Q: The target is a DUF2750 domain-containing protein from Rickettsiella: MIVKCNKIISPVTKEDLGDKSLWLVKGNKYVILALDWSSKDGIEAYIQTEHYKEPRFISLNGFEFISQMIPSSWAIKIQELGDEKIITMLPASWSHDGFFEDVENQELKAIELFNKEVEQIYREESII

The starting design is a 64-residue minibinder: MTDLGMLYLREYHKLEFARSEMKLEIRLDAPPEERERMLREAEAFYREKKEALVAEYLRQKAAQ

This is the structural model for those sequences.
């Protein structure tokens, strides 16, 4: 699944930022590692941004879908927090509670699963 | 059950993005005192929002 950045929209102010970003370049394409929808925030994607090795959650406001091919490793995770409903599509090995905390804590098995799924998704998109 | 770690990363990345944008708005040709003030405002905004986010995470984590 691939998106193209057509506009850079602030996730906080909702304003068009023109070309000013350290994270995004207008016209560039990004591979989606996880896709997220929330009843409060709309559509977000987990992507490797410009200049950063670790992926980040980015609002897809101002983005266009170029490819909607679903990575073979993805599963659906449905959650609620208060009144907010959340639907996430992500690698099944990432879907257990605490996985992202384990990655932040540098747990070796979590890091291995993280890198494996990233590499597989890039291979399916013919990036590597 | 709610995956609080993932949801907190989502909000944390929004704060990181906003701080980076506030710093990019600082003109290089502005007086040094004004540039320093604007930098302090960006860092104060980020610190305040991050502290609130971490406090909420800890409250919700304890309730699970």
């Amino acid at each position: 699944m691939i998106v193209k950045c057509n506009k850079i929209i602030s996730p906080v102010t909702k304003e068009d930022l023109g070309d000013k970003s350290l994270w995004l370049v207008k016209g560039n394409k990004y591979v989606i590692l996880a896709l997220d929808w929330s009843s409060k925030d709309g559509i977000e994607a987990y992507i490797q941004t410009e200049h950063y090795k670790e992926p980040r959650f980015i609002s897809l406001n101002g983005f266009e879908f170029i490819s909607q091919m679903i990575p073979s490793s993805w599963a659906i995770k449905i959650q609620e927090l208060g009144d907010e409903k959340i639907i996430t599509m992500l690698p099944a090995s990432w879907s257990h509670d605490g996985f992202f905390e384990d990655v932040e804590n540098q747990e070796l098995k979590a890091i291995e699963l993280f890198n494996k799924e990233v590499e597989q998704i890039y291979r399916e998109e013919s990036i590597i | 059950m709610t995956d609080l770690g993932m949801l907190y990363l989502r909000e944390y990345h929004k704060l990181e993005f906003a701080r980076s944008e506030m710093k990019l708005e600082i003109r290089l040709d502005a007086p040094p005192e004004e540039r320093e003030r604007m930098l302090r405002e960006a860092e104060a905004f980020y610190r305040e929002k991050k502290e609130a986010l971490v406090a909420e995470y800890l409250r919700q984590k304890a309730a699970q």

How does it sit?

A: Its first helix lies along the target. Binder Met6 and Leu9 rest on target Phe57 and Phe100, binder Arg10 and Lys14 face an acidic patch, and binder Phe17 sits by target Trp23. The second helix reaches target Glu101. All structures and binding changes here are computed predictions, unconfirmed by measurement.

Q: What does Thr2→Ile/Leu4→Ile do to the binder?

A: It scores about level with the start. Ile2 trades a hydrogen bond to the target's Glu80 backbone for packing against that residue and its neighbor Gln79. Ile4 finds no lasting partner. Neither is kept.

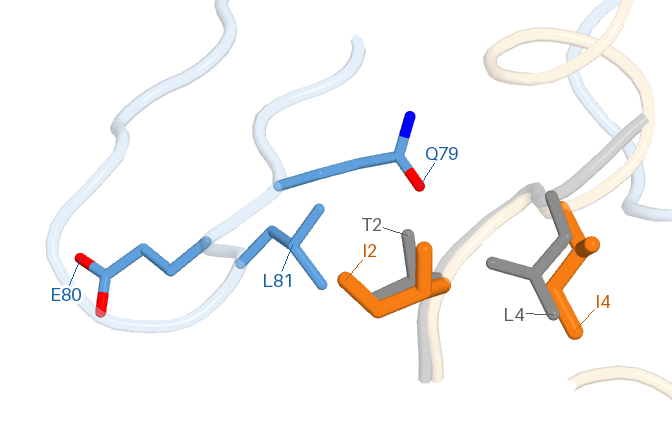
Thr2→Ile/Leu4→Ile, with old side chains gray, new ones orange, and target Gln79, Glu80 and Leu81 blue. The close-ups each come from a single predicted structure, whose polar contacts are dashed; the discussion ignores those that don't recur across predictions.

Q: And Asp3→Trp/Tyr57→Val?

A: This variant scores far below the start. Trp3 lies against target Lys77 but cannot form aspartate's salt bridge, and Val57 loses the hydrogen bond to target Glu101. Either polar loss could matter.

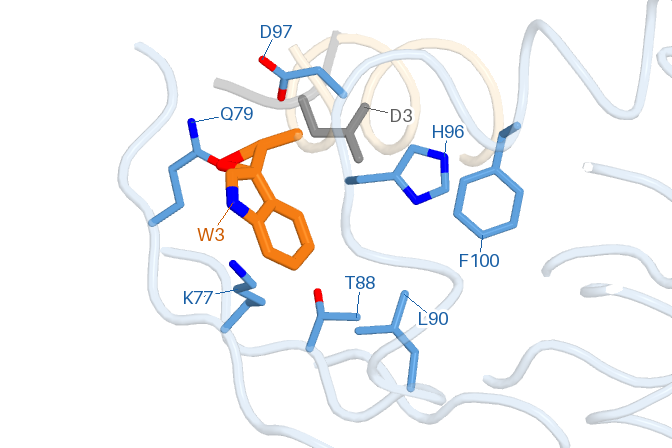
Asp3→Trp near target Lys77, Gln79 and Thr88.

Q: What about Phe17→Glu/Leu24→Asp?

A: It roughly ties, so the start stays. The acidic side chains cover less of the target, though Glu17 still touches its Pro11 and Trp23, and Asp24 its Lys20. The contacts don't explain why the lost packing costs so little.

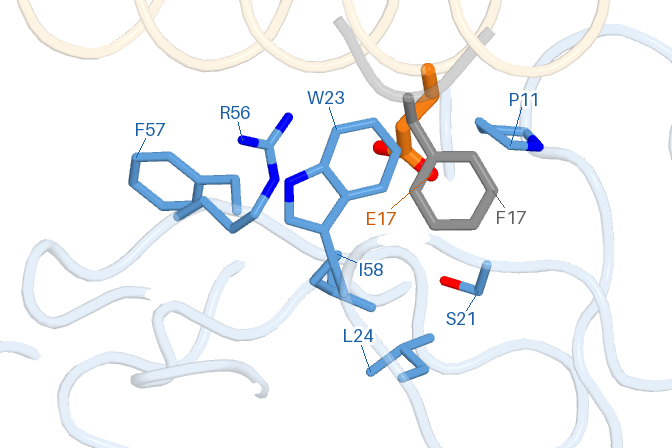
Phe17→Glu near target Pro11 and Trp23.

Q: How does Gly5→Met/Met6→Tyr fare?

A: It is computed to be favorable and becomes the best design so far. Met5 reaches across target Phe100, Glu101 and Glu104, where glycine offered almost nothing. Tyr6 retains the packing against target Phe57, Thr88 and Phe100 while hydrogen-bonding to target Asp36. A ring tipped with a hydroxyl plausibly suits this oily site with an acid at its edge, though either mutation could supply the gain.

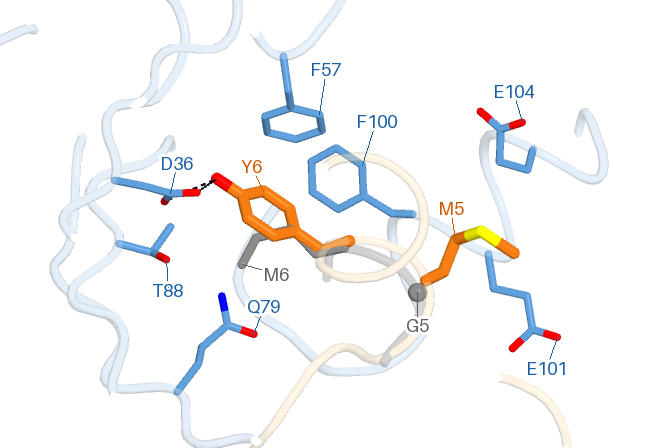
Gly5→Met/Met6→Tyr near target Asp36, Phe57, Phe100 and Glu104.

Q: From there, Tyr6→His/Glu21→Ile?

A: The result is essentially unchanged, and neither is kept. His6 preserves the hydrogen bond to target Asp36 and adds one to target Gln79, suggesting that another polar ring can serve. Ile21 touches target Leu17 and Ser21, as glutamate does.

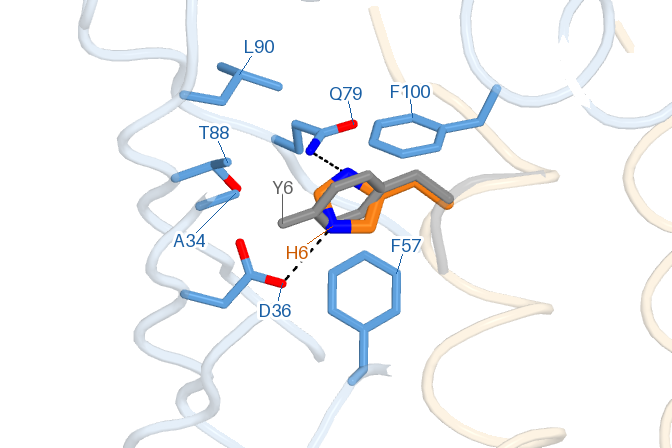
Tyr6→His near target Asp36, Phe57 and Gln79.

Q: What happens with Thr2→Ala/Leu7→Asn?

A: It scores above the best design so far, and both mutations carry forward. Ala2 rests on target Leu81, giving up threonine's hydrogen bond to the target's Glu80 backbone, which now pairs with the backbone of binder Met1. Asn7 exchanges contact with target Ile86 for a hydrogen bond to target Gln79. Together they may seat the binder's tip better against this strand.

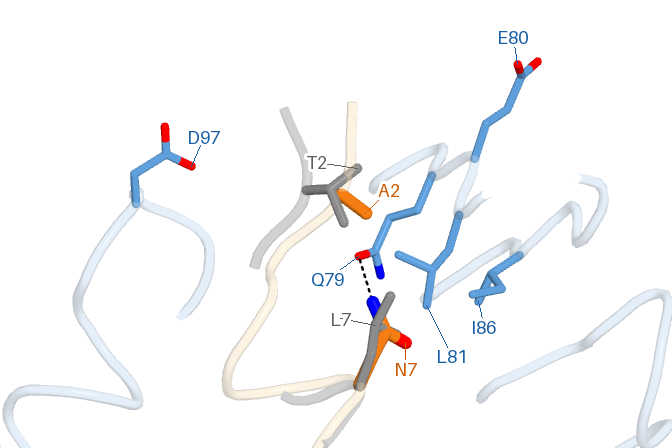
Thr2→Ala/Leu7→Asn near target Gln79, Glu80 and Leu81.

Q: And Met5→Ala/Tyr6→Phe?

A: That is computed to be strongly unfavorable. Ala5 is too short to reach target Phe100 and Glu104, while Phe6 lacks the hydroxyl that bonds to target Asp36. The hydrogen bonds from binder Met1 and Asn7 also disappear.

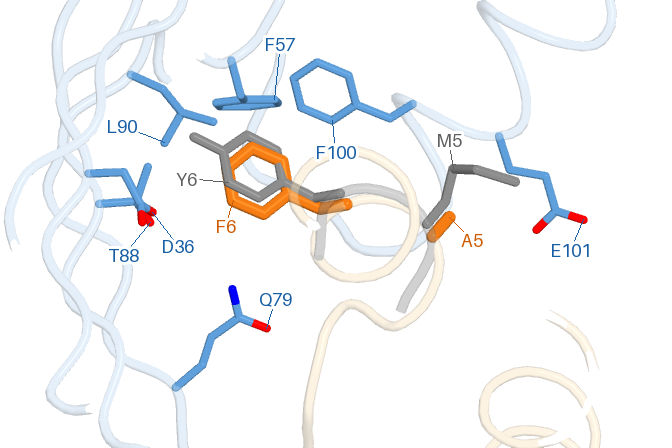
Met5→Ala/Tyr6→Phe near target Asp36, Phe100 and Glu101.

Q: What about Tyr6→Phe/Leu9→Ile?

A: It also scores far below the best design so far. Ile9 keeps leucine's contacts and adds target Phe100, but Phe6 again loses target Asp36 and Leu90, and binder Met1 and Asn7 lose their hydrogen bonds. The missing hydroxyl is the common suspect, although neither variant isolates it.

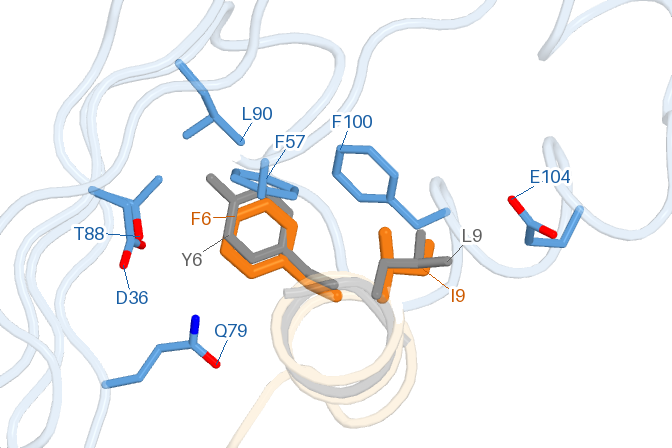
Tyr6→Phe/Leu9→Ile near target Asp36, Phe57 and Phe100.

Q: How about Arg10→Glu/Phe17→Asn?

A: The pair is computed to be very unfavorable. The binder cannot be placed reliably, so its new contacts are unknown. Arg10 forms salt bridges with target Asp41, Glu44 and Glu84, which would probably repel a glutamate. Asn17 also removes the ring lying against target Pro11 and Trp23.

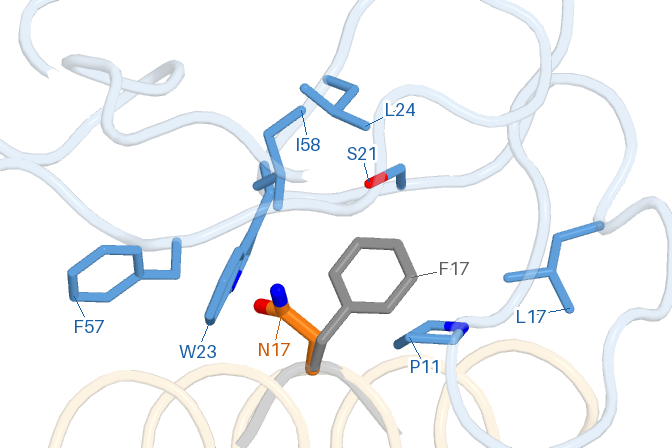
Phe17→Asn, laid onto the earlier design's pose, near target Pro11 and Trp23.

Q: And Ala2→Val/Phe17→Asp?

A: This scores below the best design so far. Val2 still touches target Leu81, but binder Met1 loses its backbone hydrogen bond. Asp17 keeps target Trp23 and gains a salt bridge to target Arg56, while leaving target Pro11, Leu17 and Leu24. Since the Glu17 variant is tolerated, losing the ring may not be the whole explanation.

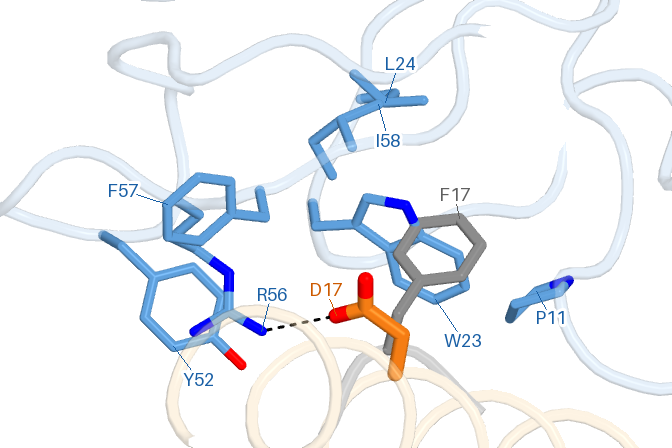
Phe17→Asp near target Pro11, Trp23 and Arg56.

Q: What does Tyr6→Lys/Tyr57→Phe do?

A: It comes out about even and is not adopted. Lys6 lays its chain against target Phe57 and Phe100, forms a salt bridge with target Asp36 and hydrogen-bonds to target Thr88. Like tyrosine, it combines a nonpolar body with a polar tip. Phe57 on the binder loses only a glancing contact with target Glu101.

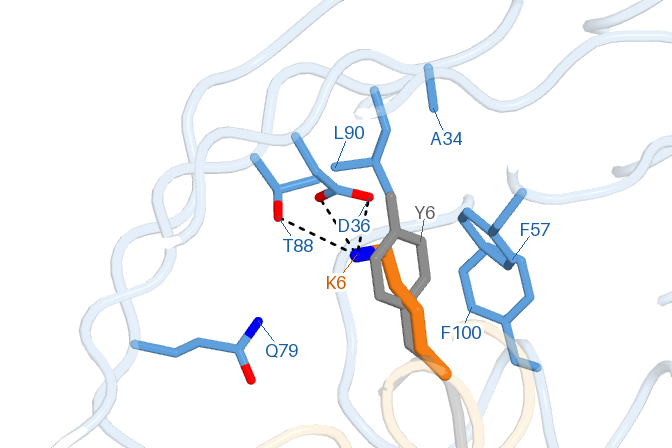
Tyr6→Lys near target Asp36, Thr88 and Phe100.

Q: What about Ala18→Met/Ser20→Asp?

A: This variant is computed to be favorable and becomes the best design so far. Where serine only grazes the surface, Asp20 hydrogen-bonds to target Trp23 and Tyr52, whose side chains are natural donors for a carboxylate. Met18 touches target Val12, as alanine does. The new bonds are a plausible cause, but the larger methionine may contribute.

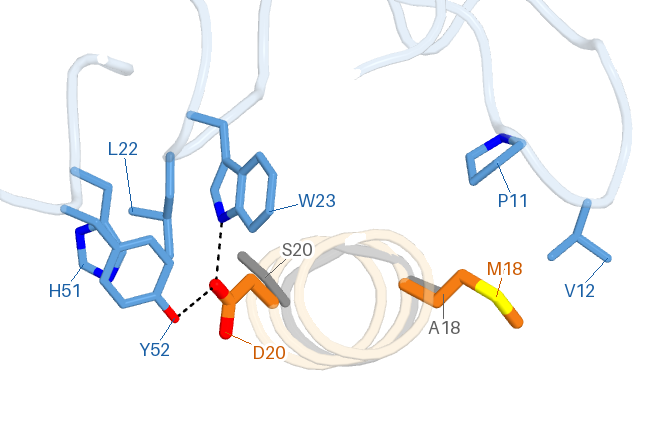
Ala18→Met/Ser20→Asp near target Val12, Trp23 and Tyr52.

Q: And Leu24→Phe/Leu28→Met?

A: It scores about the same, so the leucines stay. Phe24 adds target Leu22 to its contacts with target Lys20 and Ser21, and Met28 still meets that lysine. Extra bulk seems to buy little here.

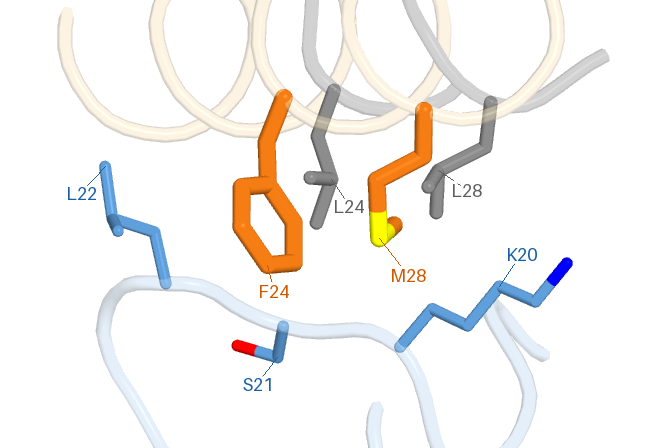
Leu24→Phe/Leu28→Met near target Lys20, Ser21 and Leu22.

Q: How does Asn7→Leu/Asp20→Ser fare?

A: Restoring these starting residues is computed to be unfavorable. Leu7 regains target Ile86 but loses the hydrogen bond to target Gln79, and Ser20 gives up those to target Trp23 and Tyr52. This supports the value of these polar contacts without separating their contributions.

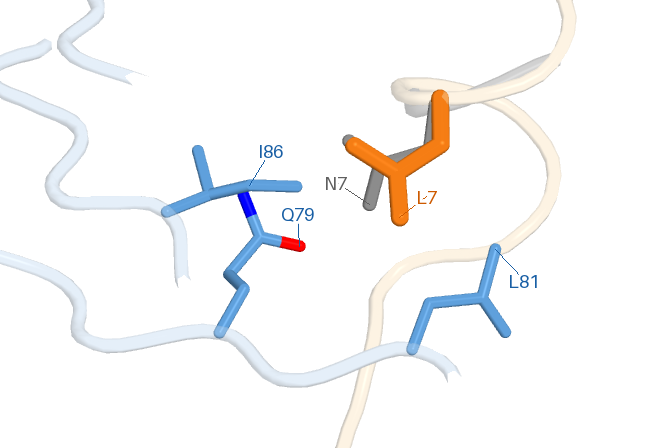
Asn7→Leu near target Gln79, Leu81 and Ile86.

Q: What happens with Asp3→Glu/Asp20→Tyr?

A: It scores far below the best design so far. Glu3 keeps the salt bridge to target Lys77, but binder Met1 and Ala2 lose their hold on the strand. Tyr20 replaces aspartate's hydrogen bonds with packing against target Ser21, Leu22 and Trp23. Either longer side chain may disturb the fit.

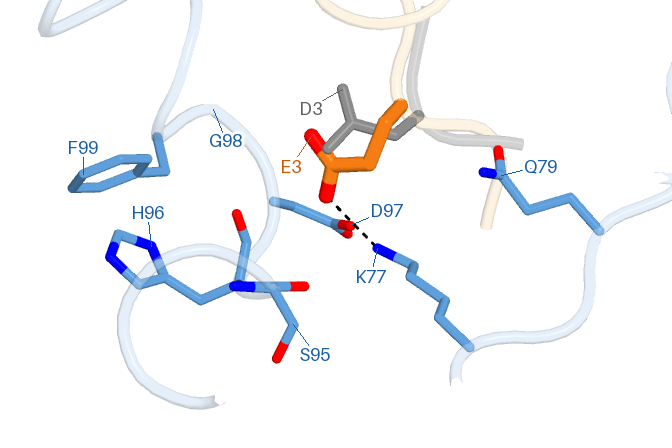
Asp3→Glu near target Lys77, Gln79 and Asp97.

Q: And Arg10→Gln/Glu11→Asp?

A: That pair is computed to be unfavorable. Neutral Gln10 hydrogen-bonds to target Asp36 but forfeits arginine's salt bridges, while the shorter Asp11 no longer reaches target Lys40. Lost charge pairing is the likely cost.

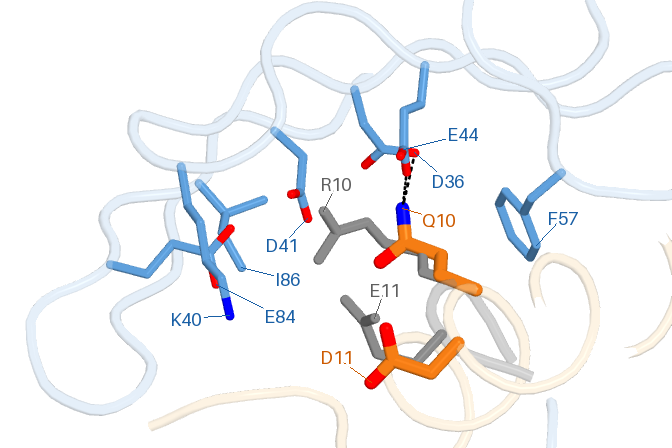
Arg10→Gln/Glu11→Asp near target Asp36, Lys40, Asp41 and Glu44.

Q: How about Tyr6→Arg/Glu11→Lys?

A: It scores below the best design so far. Arg6 engages target Asp36 and Thr88 much as lysine does, but Lys11 loses the salt bridge to target Lys40, and binder Met1 and Asn7 lose their hydrogen bonds. The charge reversal or arginine's bulkier tip could be responsible.

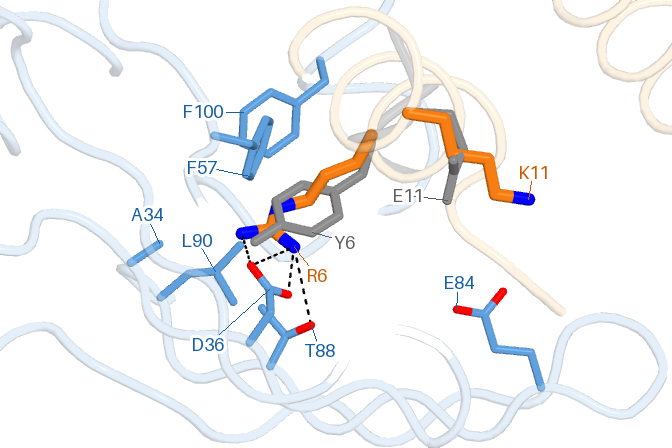
Tyr6→Arg/Glu11→Lys near target Asp36, Glu84 and Thr88.

Q: What does Arg10→Lys/Glu16→Leu do?

A: It is computed to be unfavorable. Lys10 pairs with target Asp36 and Glu44 but misses target Asp41 and Glu84, perhaps because its amine spans less than arginine's broad head. Leu16 still touches target Trp23 but loses a salt bridge to target Arg56, which could matter as much.

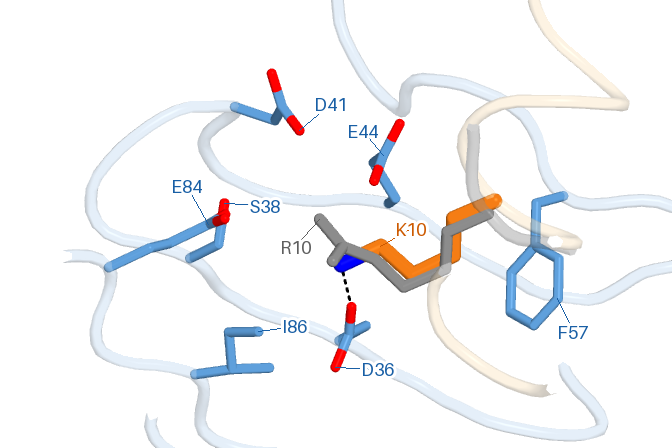
Arg10→Lys near target Asp36, Asp41, Glu44 and Glu84.

Q: And Glu21→Phe/Leu24→Ser?

A: It scores about level and is not kept. Phe21 trades hydrogen bonds with target Ser21 and Leu22 for contact with target Lys20, while Ser24 shifts from target Lys20 and Ser21 to Leu22. This target loop appears to accept varied partners.

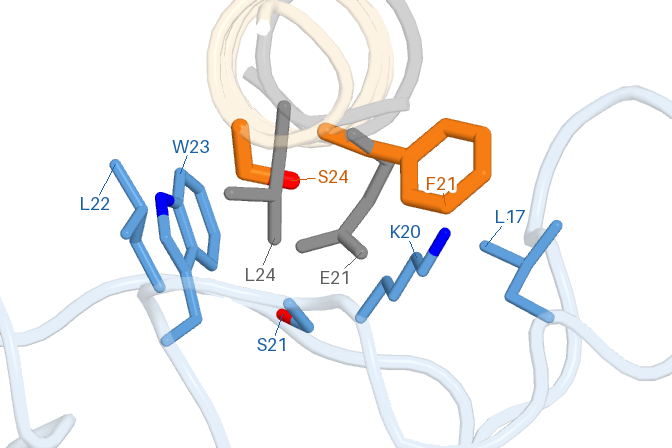
Glu21→Phe/Leu24→Ser near target Leu17, Lys20, Ser21 and Leu22.

Q: Which design is best overall?

A: The one carrying Thr2→Ala/Gly5→Met/Met6→Tyr/Leu7→Asn/Ala18→Met/Ser20→Asp. It scores far above the start, with a confidently predicted interface. Its sequence is: MADLMYNYLREYHKLEFMRDEMKLEIRLDAPPEERERMLREAEAFYREKKEALVAEYLRQKAAQ

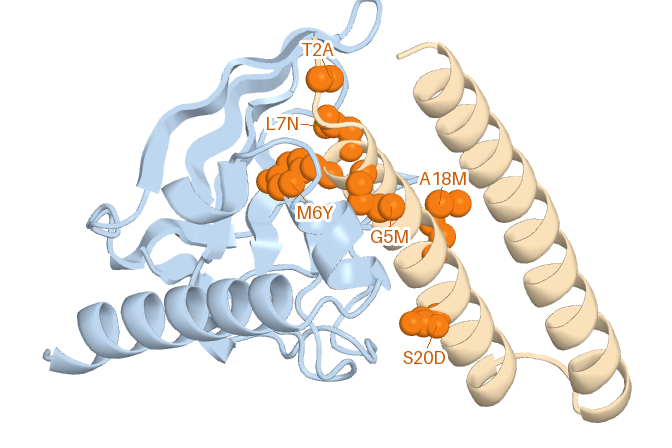
The final complex, with the target pale blue, the binder pale orange and side chains that differ from the start as orange spheres.

Q: What does this target want from a binder?

A: The predictions favor a helix that combines packing with well-placed polar groups, though paired mutations leave individual roles inferred. Binder position 6 suits a side chain that covers target Phe57 and Phe100 while bonding to target Asp36: tyrosine, with histidine or lysine apparently tolerated. Nearby, they favor a long nonpolar Met5, a small Ala2, and Asp3 and Asn7 to engage target Lys77 and Gln79.

Further along, they favor Arg10 facing the acidic patch, Glu11 and Glu16 pairing with target Lys40 and Arg56, and Met18 together with Asp20, which accepts hydrogen bonds from target Trp23 and Tyr52. Binder positions 21, 24 and 28 look permissive, while the evidence at 17 is mixed. The predictions argue against phenylalanine at 6, replacing arginine at 10, removing the acids at 11 and 16, and larger residues at 3 or 20.